Reading a nanobody interface on FadD13

Our starting design is a nanobody of 123 residues, modelled with all three CDR loops against a patch of helices and loops on the long-chain-fatty-acid–CoA ligase FadD13 from Actinomycetes. Every structure and every change in binding here is computed, and none has been checked by measurement.

The target sequence, possibly a single domain: MSGRDDEMIVSGGENVFPAEVEDLISGHPDVVEAAAIGVDDKEFGARLRAFVVKKPGADLDEDTIKQYVRDHLARYKVPREVIFLDELPRNPTGKVLKRELRKL

The starting nanobody: EVKLVESGGGLVQPGGSLRLSCAASGGNFRMSVMGWYRQTPGKQRDLVADILDESYIFYGDSVKGRFTISRDNTKNTVYLQMNSLKPEDTAVYYCARDDLSSELPLTGNSKYWGQGTQVTVSS

Modelled complex:
Amino acid sequence: MSGRDDEMIVSGGENVFPAEVEDLISGHPDVVEAAAIGVDDKEFGARLRAFVVKKPGADLDEDTIKQYVRDHLARYKVPREVIFLDELPRNPTGKVLKRELRKL
Amino acid sequence: EVKLVESGGGLVQPGGSLRLSCAASGGNFRMSVMGWYRQTPGKQRDLVADILDESYIFYGDSVKGRFTISRDNTKNTVYLQMNSLKPEDTAVYYCARDDLSSELPLTGNSKYWGQGTQVTVSS
Repeated sequence: MSGRDDEMIVSGGENVFPAEVEDLISGHPDVVEAAAIGVDDKEFGARLRAFVVKKPGADLDEDTIKQYVRDHLARYKVPREVIFLDELPRNPTGKVLKRELRKL
Repeated sequence: EVKLVESGGGLVQPGGSLRLSCAASGGNFRMSVMGWYRQTPGKQRDLVADILDESYIFYGDSVKGRFTISRDNTKNTVYLQMNSLKPEDTAVYYCARDDLSSELPLTGNSKYWGQGTQVTVSS
């Protein structure tokens, strides 16, 4: 059974579910997969940090991902940072290990 | 009470420049997304630019590279520097404020608007 799958953060007084942002970003044609975590923020309490695995040869950058979220979701759900990885960390059952993402 | 007062509009020749300012009062300015929108008669308001901080700045495609949005949190003011102006930039420009951590309800529309300032680029 899994660790912490039902993550929610409060960002500037708004409830934000990382899964909503993960699902949107993962739907981008040049994205293989995405994950998002909450990180502490002095002004907002918490904001999102996104991790994106892009398709080989894709020309994605942080601003493109942020724009994509901005175009489809409320402004406060735009990640503060977008970090590109070759793969997401997973346990043997295939679940993304968000605690490993927090170390990065 | 949130108030937004735009200034800096006017008539300018193609290729010219203008700088718009929007003075904001009320609420927590630092935690607001400030923006500029523009509207021509018979059309909806289009995003020109918005800004929260250095990690959140966006521009409409037609103004990228020509316009720069900035903010001064000590003066509660947002600016739009408009360079290389074209006749198609002619519009009423509106300052907008969206309070992300405001006391407003989560489900309510928290965007506030100024009265607008006319920018006219002569053809």

Residues are numbered sequentially along each chain, not by an antibody scheme. The binder meets the target's arginines with acids: D50 pairs with R70 and R75, D98 with R75, and D53 with R47. The binder's M31, L52 and L100 gather around the target's F44, while its Y56 and F58 lie along the target stretch from K66 to V78. All mutations are in the binder, and each mutant is built on, and compared with, the best design so far.

In CDR3, L100 rests against the target's F44 and Y76, while L104 has no lasting contact. Does L100Y/L104E make this a better binder?

Result: Yes, it is predicted to, and both mutations carry forward. Y100 keeps the aromatic contacts, reaches the target's S11 and G12, and hydrogen bonds to S11. E104 only grazes the target's R75, which loses its hydrogen bond to the binder's Y37, and the binder's D53 changes partner from R47 to R80. Tyrosine's ring and hydroxyl plausibly help, though the two mutations are not separated.

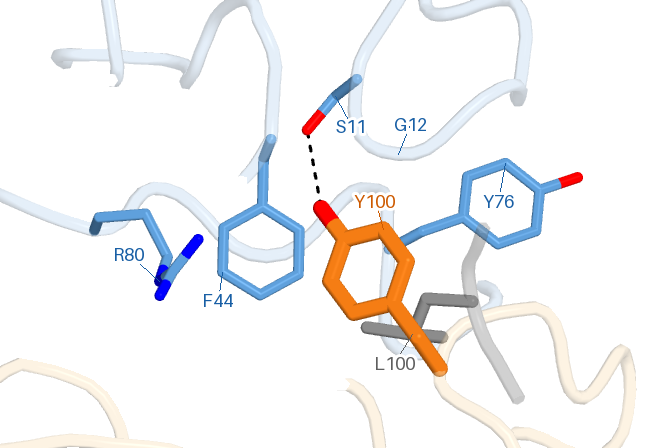
L100Y near S11, G12, F44 and Y76, with the old side chain gray, the new one orange and target residues blue. Throughout, dashed lines are the polar contacts of just the one model drawn; the text counts only contacts that most of the models share.

In CDR2, D50 and D53 form salt bridges with the target's R70 and R80, and P105 in CDR3 brushes its R70, D71 and L73. Up, down or flat: how does D50E/D53R/P105G affect binding?

Result: Far down, by prediction, and the mutant cannot be placed reliably. Arginine facing arginine may repel, a longer acid may fit poorly, and glycine may loosen the loop.

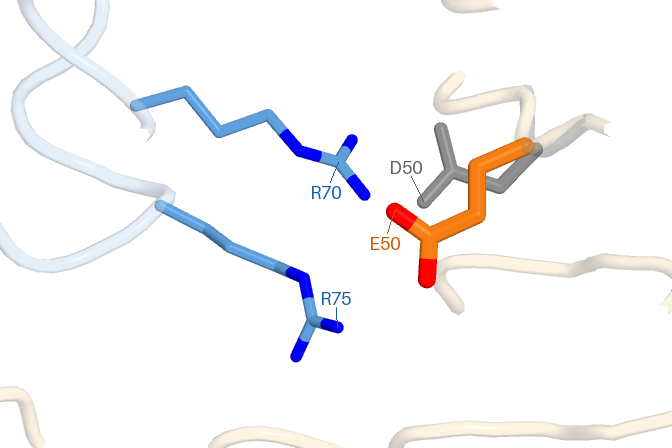
D50E, laid onto the earlier design's pose, with target R70 and R75.

M31 in CDR1 touches the target's G12 and F44. In CDR2, Y56 lies against target R75 and V78, and F58 against K66, Q67 and R70. S102 in CDR3 hydrogen bonds to that same R75. Would M31G/Y56F/F58M/S102G bind more weakly or more strongly?

Result: Much more weakly, the prediction says. No dependable bound arrangement emerges. Lost packing surface is a reasonable suspect, but no single mutation can be blamed.

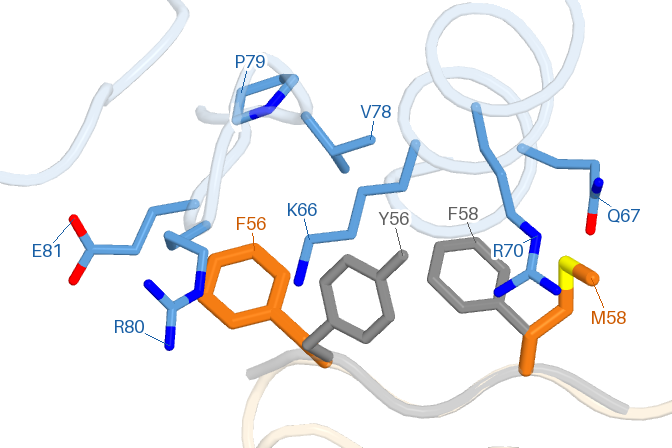
Y56F and F58M, laid onto the earlier pose, near target K66, Q67, R70 and V78.

S110, late in CDR3, has no regular contact with the target. Does S110F raise, lower or preserve binding?

Result: It raises predicted binding, and we keep it. F110 only skims the target's R75, so the contacts do little to explain the gain. Perhaps the ring steadies the loop.

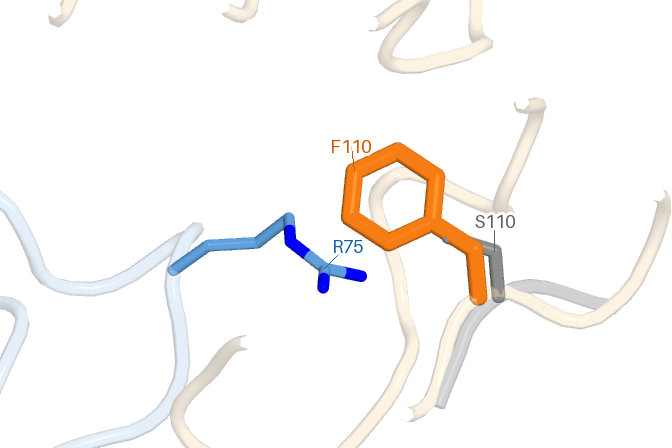
S110F beside target R75.

S102 now lightly touches the target's A74, R75 and Y76, and F110 skims R75. Is the S102A/F110V version a better binder than the best design so far?

Result: No, it is modelled as a poorer one. A102 settles against the target's R75, V110 makes no lasting contact, and the binder's E103 loses its hydrogen bond and packing with target Y76. The cost may come from a shift in the loop.

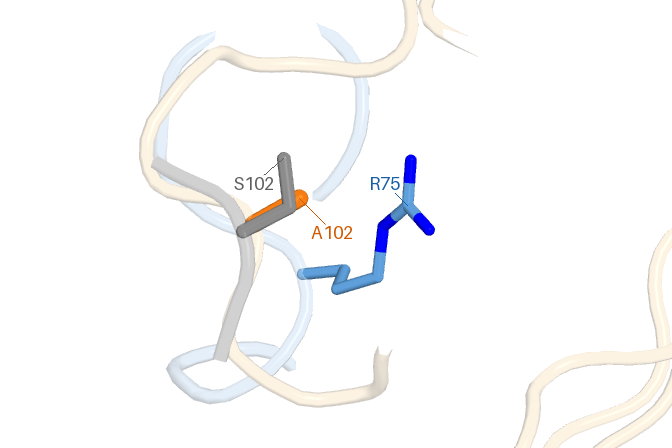
S102A beside target R75.

V33 in CDR1 leans on the target's R75. Y100 hydrogen bonds to target S11 and R80 and covers G12, F44 and Y76. S102 grazes target A74 through Y76, and L106 has no stable partner. Does V33Q/Y100L/S102Q/L106T improve the binder?

Result: No, it is predicted to be far worse, with no trustworthy placement. Removing the tyrosine probably costs contacts, and the longer glutamines may crowd the interface.

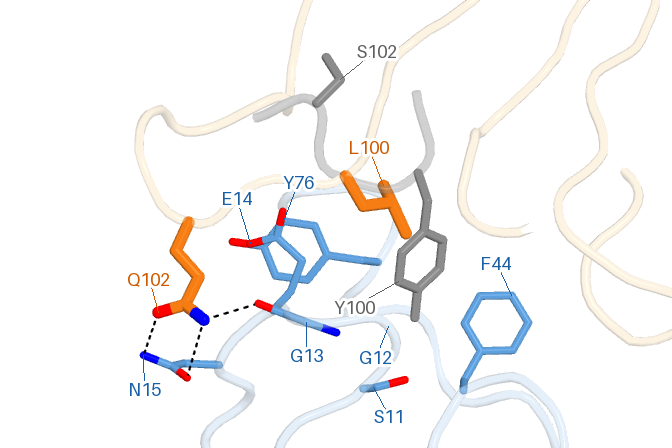
Y100L and S102Q near target S11, E14, F44 and Y76.

F58 spreads its ring across the target's K66, Q67 and R70. Does F58D send binding up or down, or leave it flat?

Result: Sharply down in the computation, which finds no convincing way to seat the binder. An acid might seem suited to lysine and arginine, but their side chains also have long hydrocarbon stems. This single mutation suggests that covering those stems matters more here than matching charge.

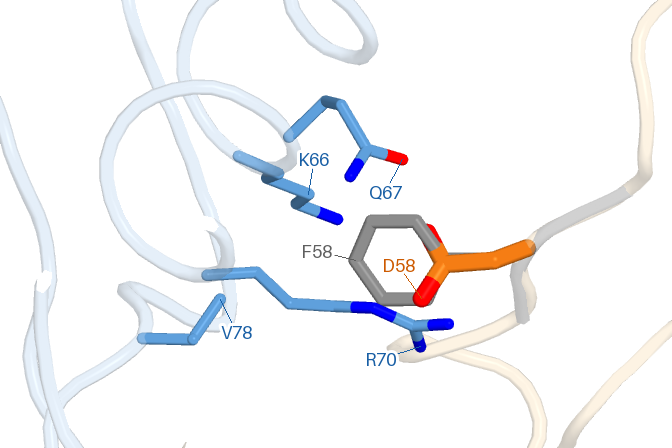
F58D, laid onto the earlier pose, with target K66, Q67 and R70.

M31 touches the target's G12 and F44, and D99 in CDR3 makes a backbone hydrogen bond to its R75. Y100 hydrogen bonds to target S11 and R80 while lying against G12, F44 and Y76. Would M31H/D99E/Y100L bind more weakly or more strongly?

Result: Far more weakly is the expectation. H31 keeps methionine's partners, but E99 loses its hold and L100 retains only the target's F44 and Y76. The binder's S101 also loses a hydrogen bond to target E14. The missing tyrosine is a likely cause, since leucine cannot replace its polar contacts, though the other mutations may contribute.

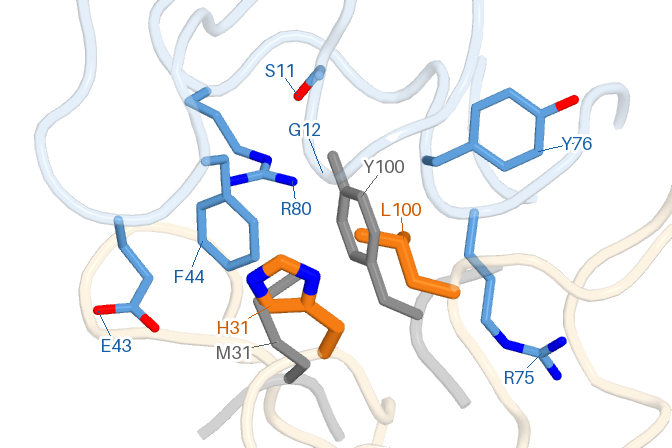
Y100L and M31H near target S11, G12, F44 and Y76.

L52 in CDR2 contacts the target's F44, and D98 in CDR3 lies against its R75 in a salt bridge. Does L52G/D98E raise, lower or preserve binding?

Result: It lowers predicted binding greatly, and the bound position is uncertain. Glycine removes a hydrophobic side chain, while glutamate keeps the charge but changes its reach. Either could be responsible.

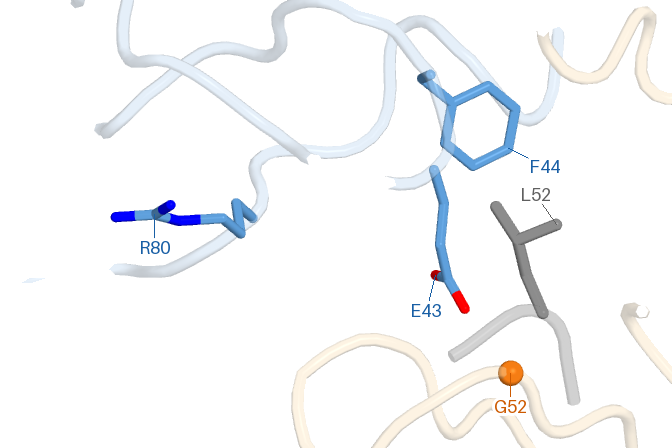
L52G near target E43, F44 and R80.

Back in CDR2, D50 pairs with the target's R70, and D53 pairs with its R80 while sitting near its like-charged D41. Y56 rests on target R75 and V78. Is the D50S/D53S/Y56R version a better binder?

Result: No, it is computed to be a much poorer one, without a reliable fit to the target. Two acids disappear and a positive charge arrives opposite a cluster of arginines, which probably trades attraction for repulsion.

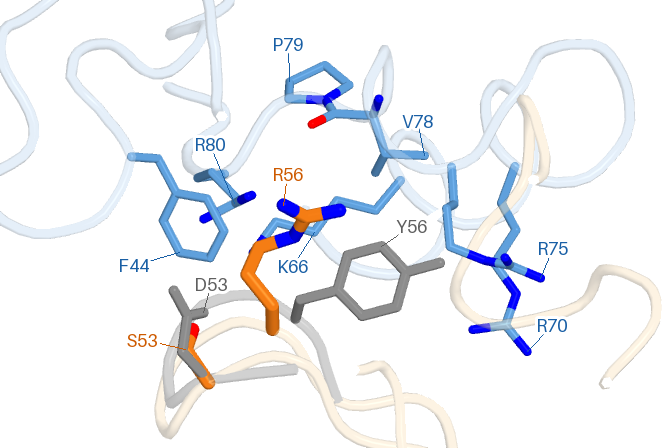
Y56R and D53S, laid onto the earlier pose, near target R70, R75, V78 and R80.

Y56 lies on the target's R75 and V78, and D99 has its backbone hydrogen bond to R75. Further along CDR3, E103 touches and hydrogen bonds to target Y76, close to the target's acidic E14, while L106 has no regular partner. Does Y56F/D99G/E103D/L106V make a better binder?

Result: No, a far worse one by prediction. F56 keeps the ring's contacts and V106 reaches target Y76, but G99 and D103 make no lasting contact. The binder's Y100 also loses its hydrogen bond to target S11 and its contact with G12. A flexible glycine and a shorter acid may let CDR3 slip out of position.

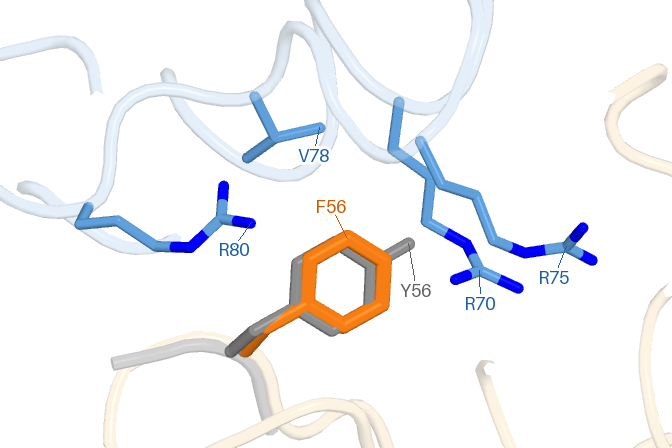
Y56F near target R70, R75, V78 and R80.

S101 in CDR3 touches the target's E14 and hydrogen bonds to it. Up, down or flat: what does S101D do to binding?

Result: Down, in the model. D101 still touches target E14, but the hydrogen bond is gone and two negative charges sit together. Repulsion is the likely reason.

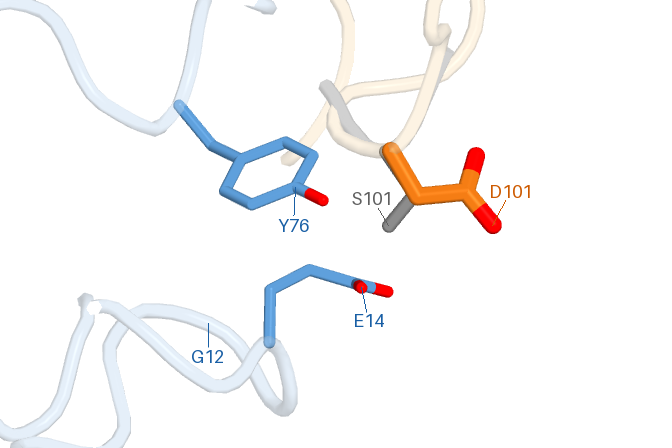
S101D near target G12, E14 and Y76.

D99 bonds through the backbone to the target's R75, and E103 bonds to target Y76 beside E14. P105 brushes target R70, D71 and L73, while L106 has no consistent contact. Would D99E/E103K/P105T/L106G bind more weakly or more strongly?

Result: More strongly, by prediction, and all four carry forward. K103 forms a salt bridge with the target's E14 and keeps the hydrogen bond to Y76. T105 rests on target H72, and G106 makes backbone hydrogen bonds to target R70 and R75, although E99 loses its contact. Reversing the charge at 103 plausibly turns repulsion into attraction, and glycine may let the backbone approach more closely, but neither is tested alone.

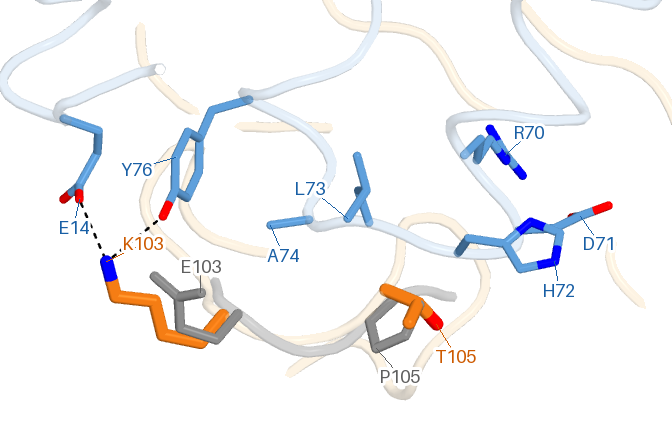
P105T and E103K near target E14, H72, L73 and Y76.

In this design, S101 touches the target's E14, T105 rests on its H72, and T107, also in CDR3, grazes its R70 and R75. Does S101G/T105P/T107P raise, lower or preserve binding?

Result: It raises modelled binding, and we keep all three. G101 only skims target E14 and Y76, the restored P105 covers target H72 and L73, and P107 lies on target R70 with a backbone hydrogen bond to R75. Elsewhere, the binder's R30 gains a salt bridge with target E43, and its Y56 and E99 gain hydrogen bonds to R70 and R75. The prolines may hold the loop in a shape that fits.

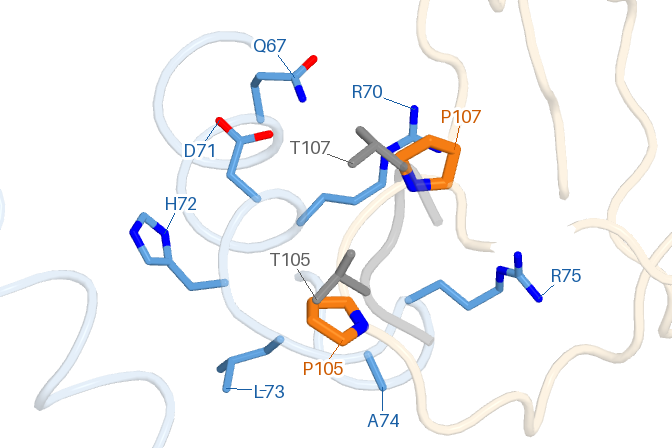
T105P and T107P near target R70, H72, L73 and R75.

E104 in CDR3 makes only glancing contact with the target's L73, A74 and R75. Is the E104D version a better binder than the best design so far?

Result: No, it is predicted to be a poorer one. D104 has no lasting contact, and the salt bridge between the binder's R30 and target E43 disappears. The shorter side chain may alter the loop's shape, but the local contacts hardly explain the loss.

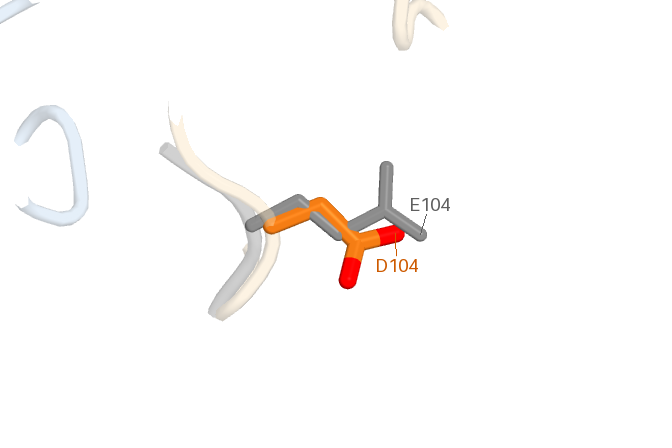
E104D, with no target residue close enough to be drawn.

G101 sits lightly against the target's E14 and Y76. Does G101M make this a better binder?

Result: No, a worse one in the computation. M101 presses against target E14, but the binder's K103 loses its hold on target Y76, and its M31 leaves target G12. The added bulk probably displaces neighboring contacts.

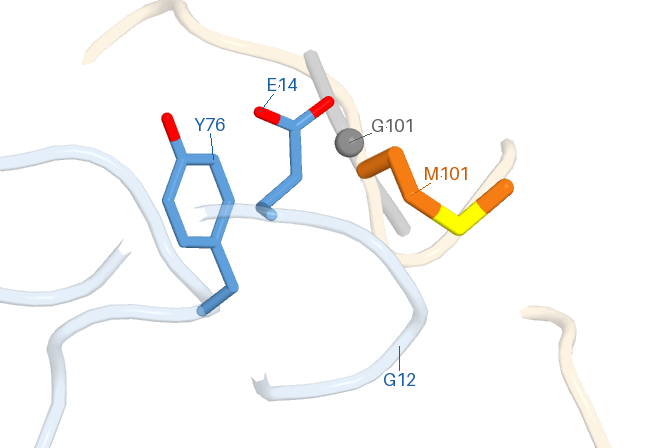
G101M near target G12, E14 and Y76.

The best design overall is therefore the one reached with S101G/T105P/T107P. It differs from the start by D99E/L100Y/S101G/E103K/L104E/L106G/T107P/S110F and is predicted to bind far better, with a confidently modelled interface.

Its sequence: EVKLVESGGGLVQPGGSLRLSCAASGGNFRMSVMGWYRQTPGKQRDLVADILDESYIFYGDSVKGRFTISRDNTKNTVYLQMNSLKPEDTAVYYCARDEYGSKEPGPGNFKYWGQGTQVTVSS

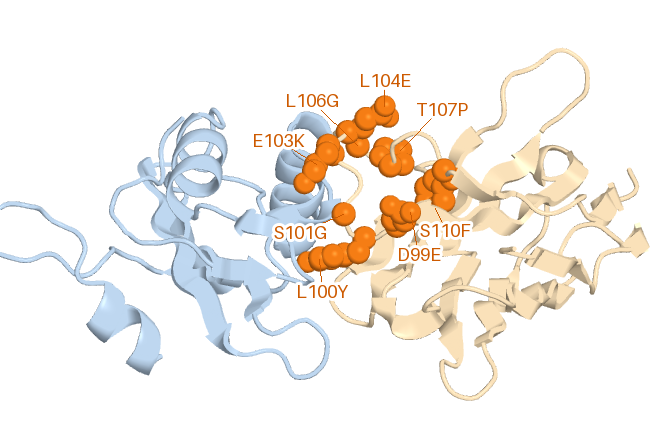
The whole final complex, with the target pale blue, the binder pale orange and the side chains that differ from the start as orange spheres.

So what does this target want from a binder? The predictions favor aspartates at binder positions 50, 53 and 98, facing the target's R70, R80 and R75, together with aromatic rings at 56 and 58 to cover the stretch from K66 to V78. Around the target's F44 they favor the binder's hydrophobic M31 and L52, and a tyrosine at 100 that also reaches target S11, Y76 and R80.

Near the target's E14, the favored design has a small, uncharged residue at 101 and lysine at 103. It continues with glutamate at 104, a proline-glycine-proline run at 105 to 107 against target R70 through R75, and phenylalanine at 110. Only positions 58, 101, 104 and 110 are tested singly, so the other preferences are less certain.

The predictions argue against an acid in place of the ring at 58, an acid or a bulky side chain at 101, and a shorter acid at 104. They also disfavor combinations that remove the tyrosine at 100, strip the side chains at 31 or 52, or bring positive charge in CDR2 up against the target's arginines.